# Fitting a minibinder to a Greek key protein, side chain by side chain

An exposed patch of hydrophobic side chains poses an awkward chemical problem: a binder has to cover it while accommodating the polar groups scattered through it. The target here, a beta/gamma crystallin 'Greek key' domain-containing protein from Clonostachys, spreads such a patch across strands and loops.

Target sequence: MRSFAFLLLAAGAMAGTAPAFPIGVVYSENNYQGDTQIVSVDNCTKLDERLRGKVNSVLLSEGAFCLTYTDEGCAAENVVGEYQESVGSTEPLAVVAVSCHN

The starting minibinder, 88 residues long: QSNVLFELKVPFTVGGTTYEVTAAVRIKDGKLQLSVIIKDQDTGEAELVVLEGEESEEKIEKIKEFVENNEAKSPEDMLERLREIINQ

All structures and binding outcomes here are computed predictions, not measurements. Each candidate is made from the running best, initially the starting design, and compared with it. Residues belong to the binder unless identified as the target's.

## Aspartate in place of Glu45

With aspartate in place of Glu45, computed binding stays about level. The glutamate, on strand 4, hydrogen-bonds to the target's Gln33. Aspartate keeps the charge but is a carbon shorter and makes no lasting contact, which suggests that this bond contributes little.

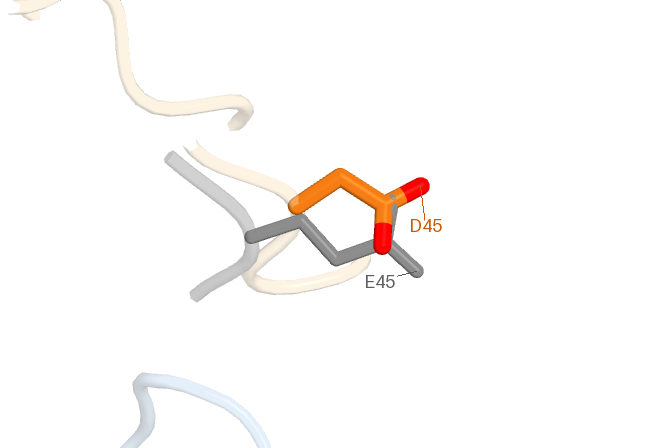
Aspartate in place of Glu45, old side chain gray and new one orange, with no target residue (otherwise blue) near enough to draw. In every panel, a dashed line is a polar contact in that particular model; a bond that most other predictions lack is treated as absent in the text.

## Glutamates in place of Ser2 and Leu5

Glutamates in place of Ser2 and Leu5 have a neutral predicted effect. Neither the loop position 2 nor the strand position 5 engages the target before or after. Elsewhere, Lys28 leaves the target's Asn102 and Lys39 loses its hydrogen bond to the target's Thr36, at no apparent net cost.

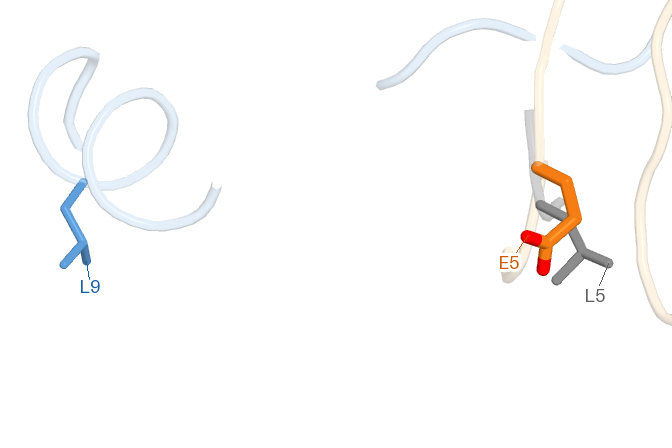
Glutamate in place of Leu5, with the target's Leu9.

## Proline in place of Glu47, phenylalanine in place of Leu48

This candidate puts proline in place of Glu47 and phenylalanine in place of Leu48, and the modelled interaction holds steady. Position 47, on strand 4, gives up a faint contact with the target's Leu59. The phenylalanine ring still meets the target's Ile23, Gly24 and Leu59, and exchanges target Leu60 for Ser61.

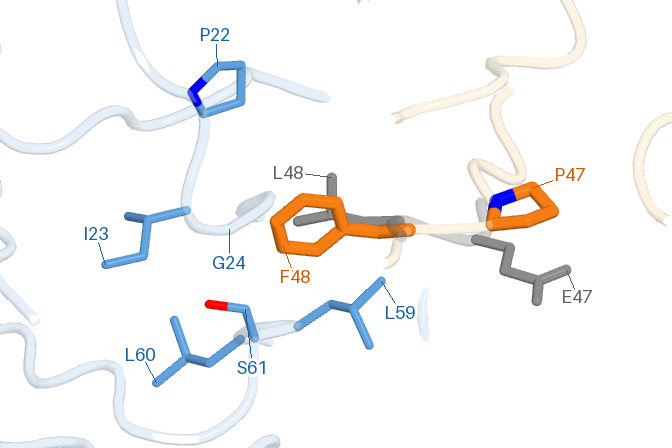
Proline and phenylalanine in place of Glu47 and Leu48, with the target's Ile23, Gly24, Leu59, Leu60 and Ser61.

## Alanine in place of Arg26, arginine in place of Gln33

Computed binding hardly moves with alanine in place of Arg26 and arginine in place of Gln33. Both positions, on strands 2 and 3, stay against the target's Phe21, while the target's Asn102 loses its hydrogen bond from Arg26 and its contact with Lys28. The incoming arginine may partly stand in for the outgoing one.

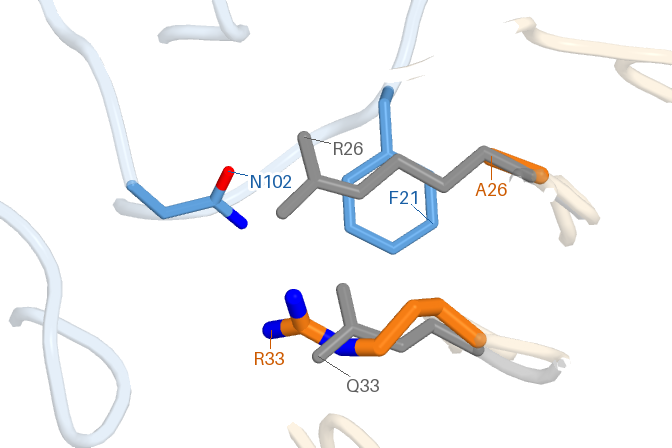
Alanine and arginine in place of Arg26 and Gln33, with the target's Phe21 and Asn102.

## Phenylalanine in place of Leu34, glutamate in place of Ser35

With phenylalanine in place of Leu34 and glutamate in place of Ser35, the modelled interface deteriorates, and the binder cannot be placed reliably. On strand 3, Leu34 only grazes the target's Phe21, whereas Ser35 nestles against target Phe21 and Pro22 and hydrogen-bonds to that proline's backbone. A longer, charged side chain probably fits poorly there, though either edit could be responsible.

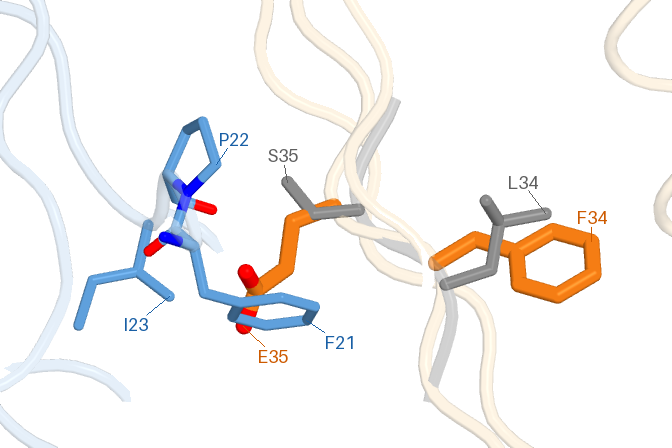
Phenylalanine and glutamate in place of Leu34 and Ser35, with the target's Phe21, Pro22 and Ile23.

## Alanine in place of Leu5, phenylalanine in place of Gln33

Alanine in place of Leu5, paired with phenylalanine in place of Gln33, leaves the modelled interaction about as strong. Position 5 remains uninvolved, and the new ring touches the target's Phe21 as glutamine does, with no evident reward for pairing aromatics. Lys28 switches from resting against the target's Asn102 to hydrogen-bonding with its backbone.

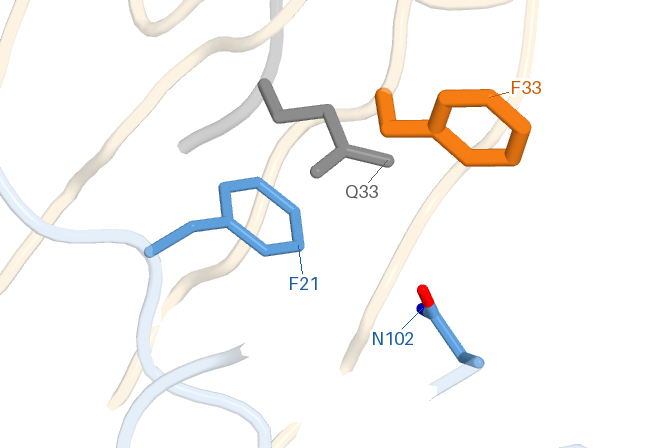
Phenylalanine in place of Gln33, with the target's Phe21 and Asn102.

## Isoleucine in place of Ala24, tryptophan in place of Glu61

The predicted effect of isoleucine in place of Ala24 and tryptophan in place of Glu61 is negative, and the pose becomes uncertain. Ala24, on strand 2, sits against the target's Phe21, while Glu61, on helix 1, has no stable contact. Crowding by the branched isoleucine is plausible, but the edits are not tested separately.

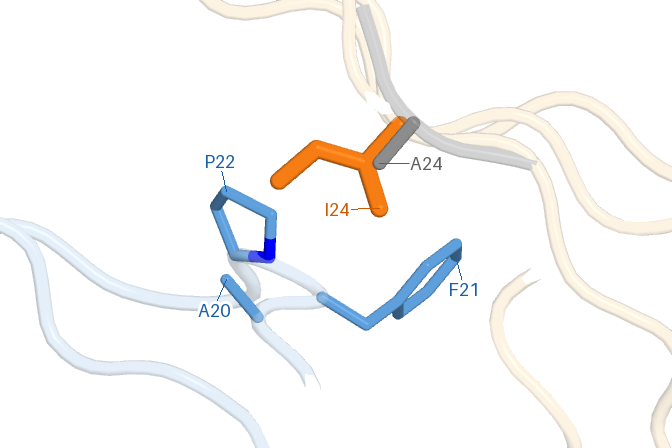
Isoleucine in place of Ala24, with the target's Ala20, Phe21 and Pro22.

## Methionine in place of Gln1

Methionine in place of Gln1 makes no appreciable difference to computed binding. Neither side chain at this tip of the binder settles against the target. The starting design remains the running best.

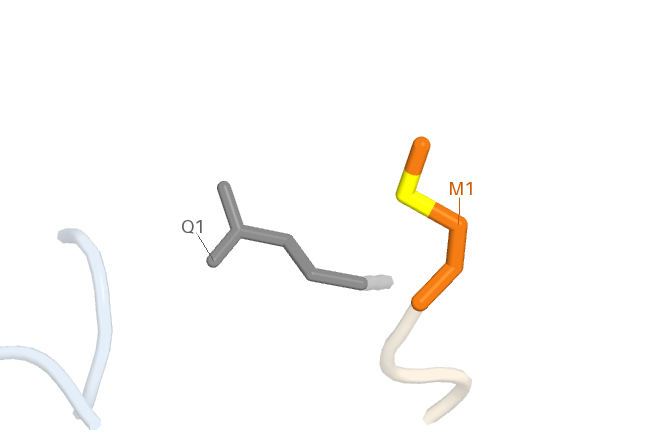
Methionine in place of Gln1, with no target residue close enough to show.

## Serine in place of Val50, glycine in place of Asn70

With serine in place of Val50 and glycine in place of Asn70, the modelled interface improves, and both edits carry forward. Val50, on strand 4, lies against the target's Phe21 and Ser61, while the smaller serine merely brushes the latter. Loop position 70 has no regular contact either way. The pose shifts, but these contacts do not explain the gain, and neither edit can be credited alone.

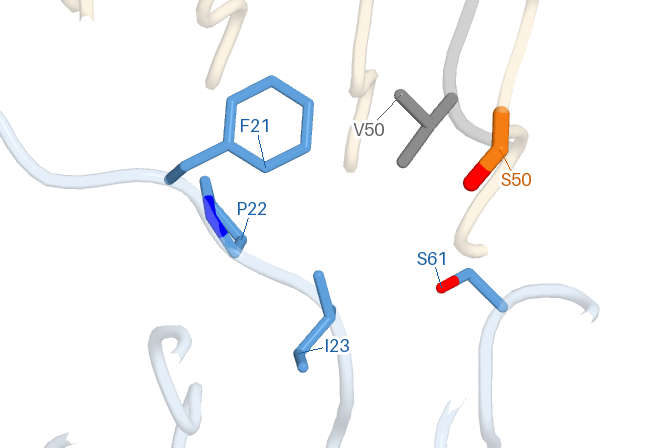
Serine in place of Val50, with the target's Phe21, Pro22, Ile23 and Ser61.

## Valine in place of Arg26

Computed binding goes down sharply with valine in place of Arg26, and no dependable pose emerges. Arginine lies along the target's Phe21 and hydrogen-bonds to target Asn102, a combination valine cannot offer. Alanine is tolerated here in an earlier candidate, perhaps because it comes with an arginine at position 33, although that candidate also has a different parent.

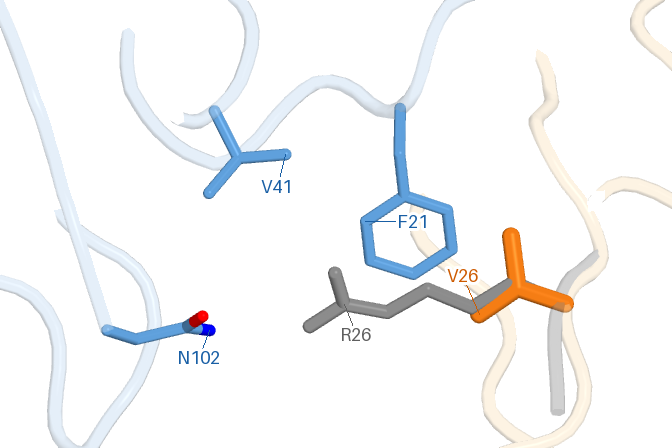
Valine in place of Arg26, with the target's Phe21, Val41 and Asn102.

## Valine in place of Phe6, glutamate in place of Leu48

Given valine in place of Phe6 and glutamate in place of Leu48, the modelled interaction gets much weaker, with no well-defined placement. Phe6, on strand 1, only skims the target's Pro19, but Leu48 now covers the target's Ile23, Gly24, Val25, Leu59 and Ser61. Burying a charge on that largely nonpolar surface is probably costly, though losing the Phe6 ring may also matter.

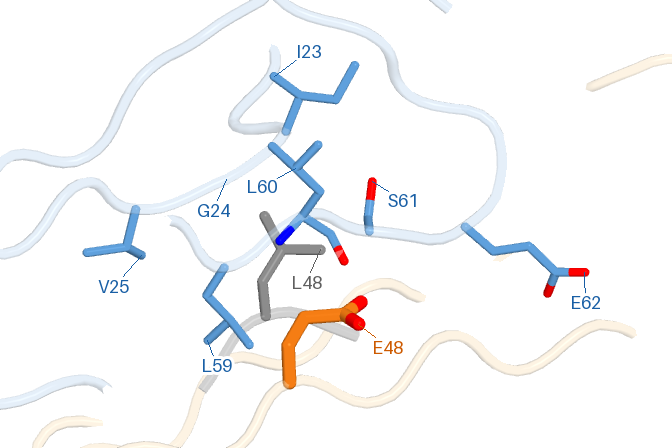
Glutamate in place of Leu48, with the target's Ile23 to Val25 and Leu59 to Glu62.

## Isoleucine in place of Asn69

For isoleucine in place of Asn69, the predicted effect is neutral. This helix 1 position makes no persistent target contact with either residue, so the added hydrophobic surface seems to go unused.

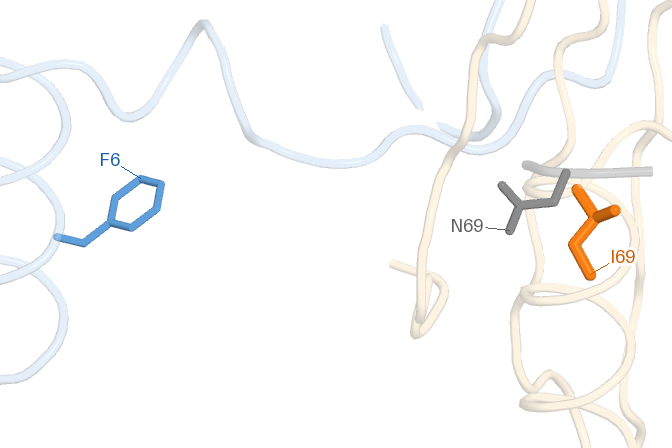
Isoleucine in place of Asn69, with the target's Phe6.

## Tyrosine in place of Ile37

Tyrosine in place of Ile37 leaves computed binding about where it is. The isoleucine, on strand 3, touches the target's Pro22 and Ile38. Tyrosine touches target Val25 and Ile38 and hydrogen-bonds to target Thr36. As the pose shifts, Ser50 gains a hydrogen bond to the target's Ser61, but Leu48 parts from target Leu59 and Ser61. Gains and losses appear to cancel, and Ile37 stays.

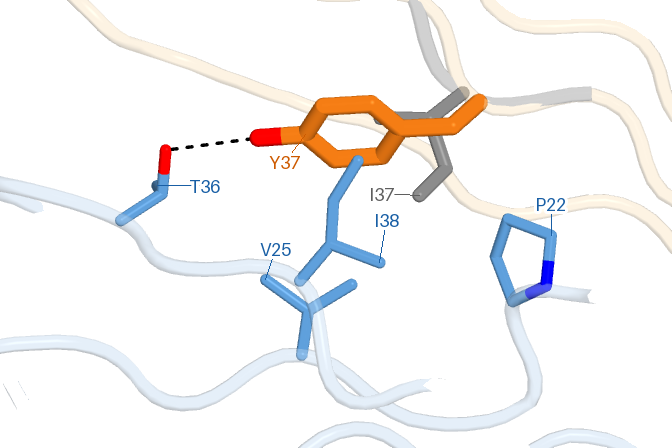
Tyrosine in place of Ile37, with the target's Pro22, Val25, Thr36 and Ile38.

## Glutamate in place of Gln33

Glutamate in place of Gln33 has a positive predicted effect and joins the running best. Similar in shape but negatively charged, it keeps the contact with the target's Phe21. The binder repositions, with Lys28 hydrogen-bonding to the backbone of the target's Asn102 and Ile37 reaching target Val25. The benefit may therefore be indirect, and neither the arginine nor the phenylalanine candidate at this position shows a similar gain.

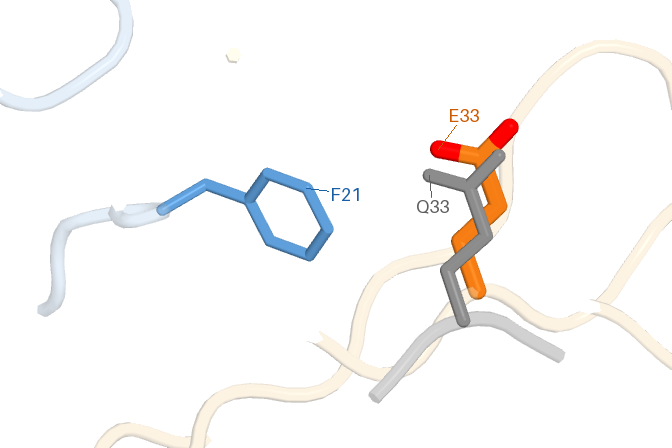
Glutamate in place of Gln33, with the target's Phe21.

## Tryptophan in place of Glu7

With tryptophan in place of Glu7, the modelled interface deteriorates badly, leaving the pose in doubt. In the running best, this strand 1 glutamate lies against the target's Pro19 and Ala20 and hydrogen-bonds to the alanine's backbone. Tryptophan lacks the carboxylate's acceptor oxygens and may be too bulky to sit beside this loop.

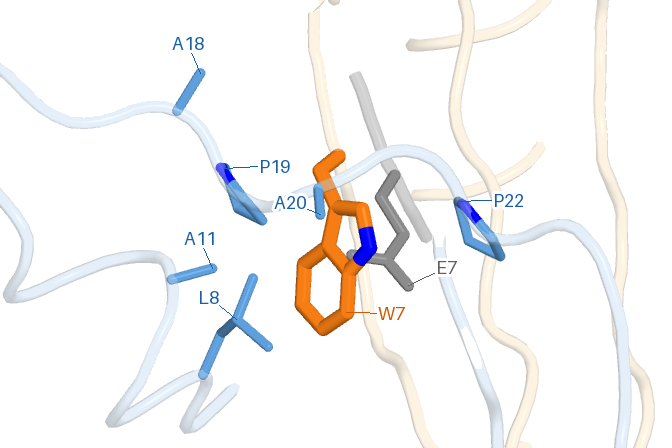
Tryptophan in place of Glu7, with target residues including Ala18, Pro19 and Ala20.

## Glycine in place of Arg26

Glycine in place of Arg26 has a strongly negative predicted effect, and the binder finds no convincing position. No side chain remains to cover the target's Phe21 or reach target Asn102, and glycine may also loosen the strand. As with valine, there is no arginine at position 33 that might compensate.

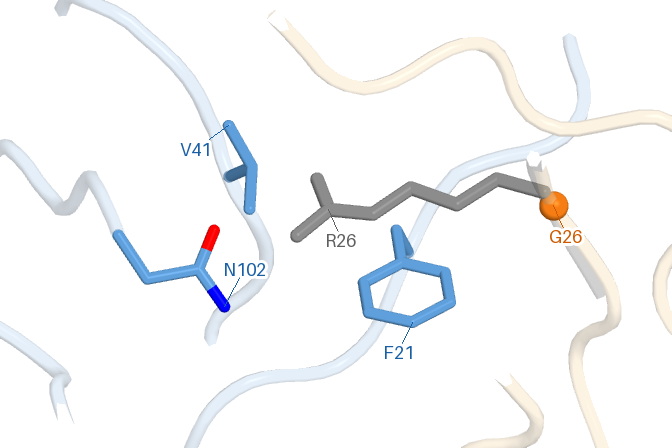
Glycine in place of Arg26, with the target's Phe21, Val41 and Asn102.

## Isoleucine in place of Leu48

With isoleucine in place of Leu48, computed binding goes up substantially, and this candidate becomes the running best. In a shifted pose, isoleucine keeps the contacts with the target's Gly24, Leu59 and Ser61 and adds target Leu60. It branches closer to the backbone, which suits a strand and may fit this patch more snugly. Shape is a likelier explanation than the added contact alone, since the starting design's leucine also touches target Leu60.

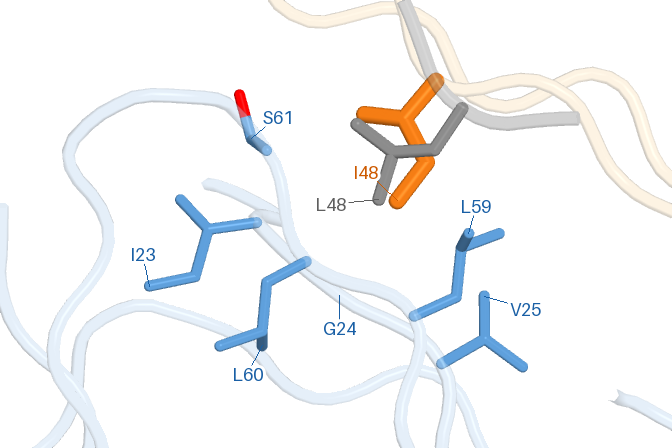
Isoleucine in place of Leu48, with target residues including Gly24, Leu59, Leu60 and Ser61.

## Lysine in place of Leu34

Lysine in place of Leu34 makes the modelled interaction far weaker and the pose unreliable. Leucine's glancing contact with the target's Phe21 hardly explains so large a loss. Because side chains alternate sides along a strand, Leu34 probably faces the binder's core, where a charge could disturb the fold. The earlier phenylalanine might strain the same space.

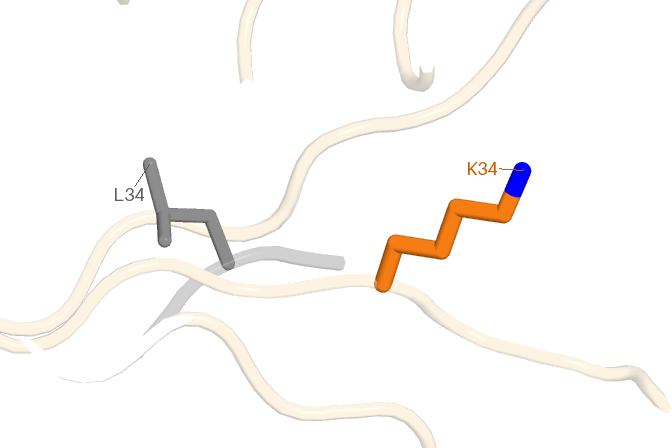
Lysine in place of Leu34, with no target residue near enough to appear.

## Glu33, Ile48, Ser50 and Gly70 together

The overall best design carries glutamate in place of Gln33, isoleucine in place of Leu48, serine in place of Val50 and glycine in place of Asn70. Its modelled interaction is much stronger than the starting design's, and its interface is predicted with confidence.

Its sequence: QSNVLFELKVPFTVGGTTYEVTAAVRIKDGKLELSVIIKDQDTGEAEIVSLEGEESEEKIEKIKEFVENGEAKSPEDMLERLREIINQ

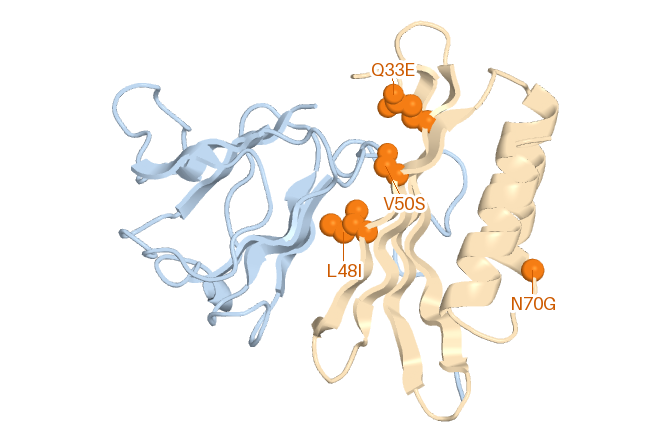
The final complex, with the target pale blue, the binder pale orange and side chains that differ from the start as orange spheres.

## What this target wants from a binder

The predictions favor a sheet that surrounds the target's Phe21 and Pro22 with small side chains, Ala24 and Ser35, the serine bonding to the proline's backbone. Longer side chains flank the target's Phe21: glutamate is preferred at position 33, and Arg26 reaches on to target Asn102, whose backbone Lys28 also engages.

Over the target's strands, the predictions favor hydrophobic cover. Isoleucine is the best residue tried at position 48, against target Gly24 and Leu59 to Ser61, while position 37 accepts isoleucine or tyrosine beside target Ile38. Along the target's Pro19 and Ala20, they favor Glu7 with its hydrogen bond to the backbone.

The clearest things to avoid are valine or glycine at position 26, tryptophan at 7 and lysine at 34. Paired edits also caution, less conclusively, against bulk at 24 and glutamate at 35 or 48. Larger rings bring no predicted gain in these candidates, so matching the shape of the surface looks more promising than adding size.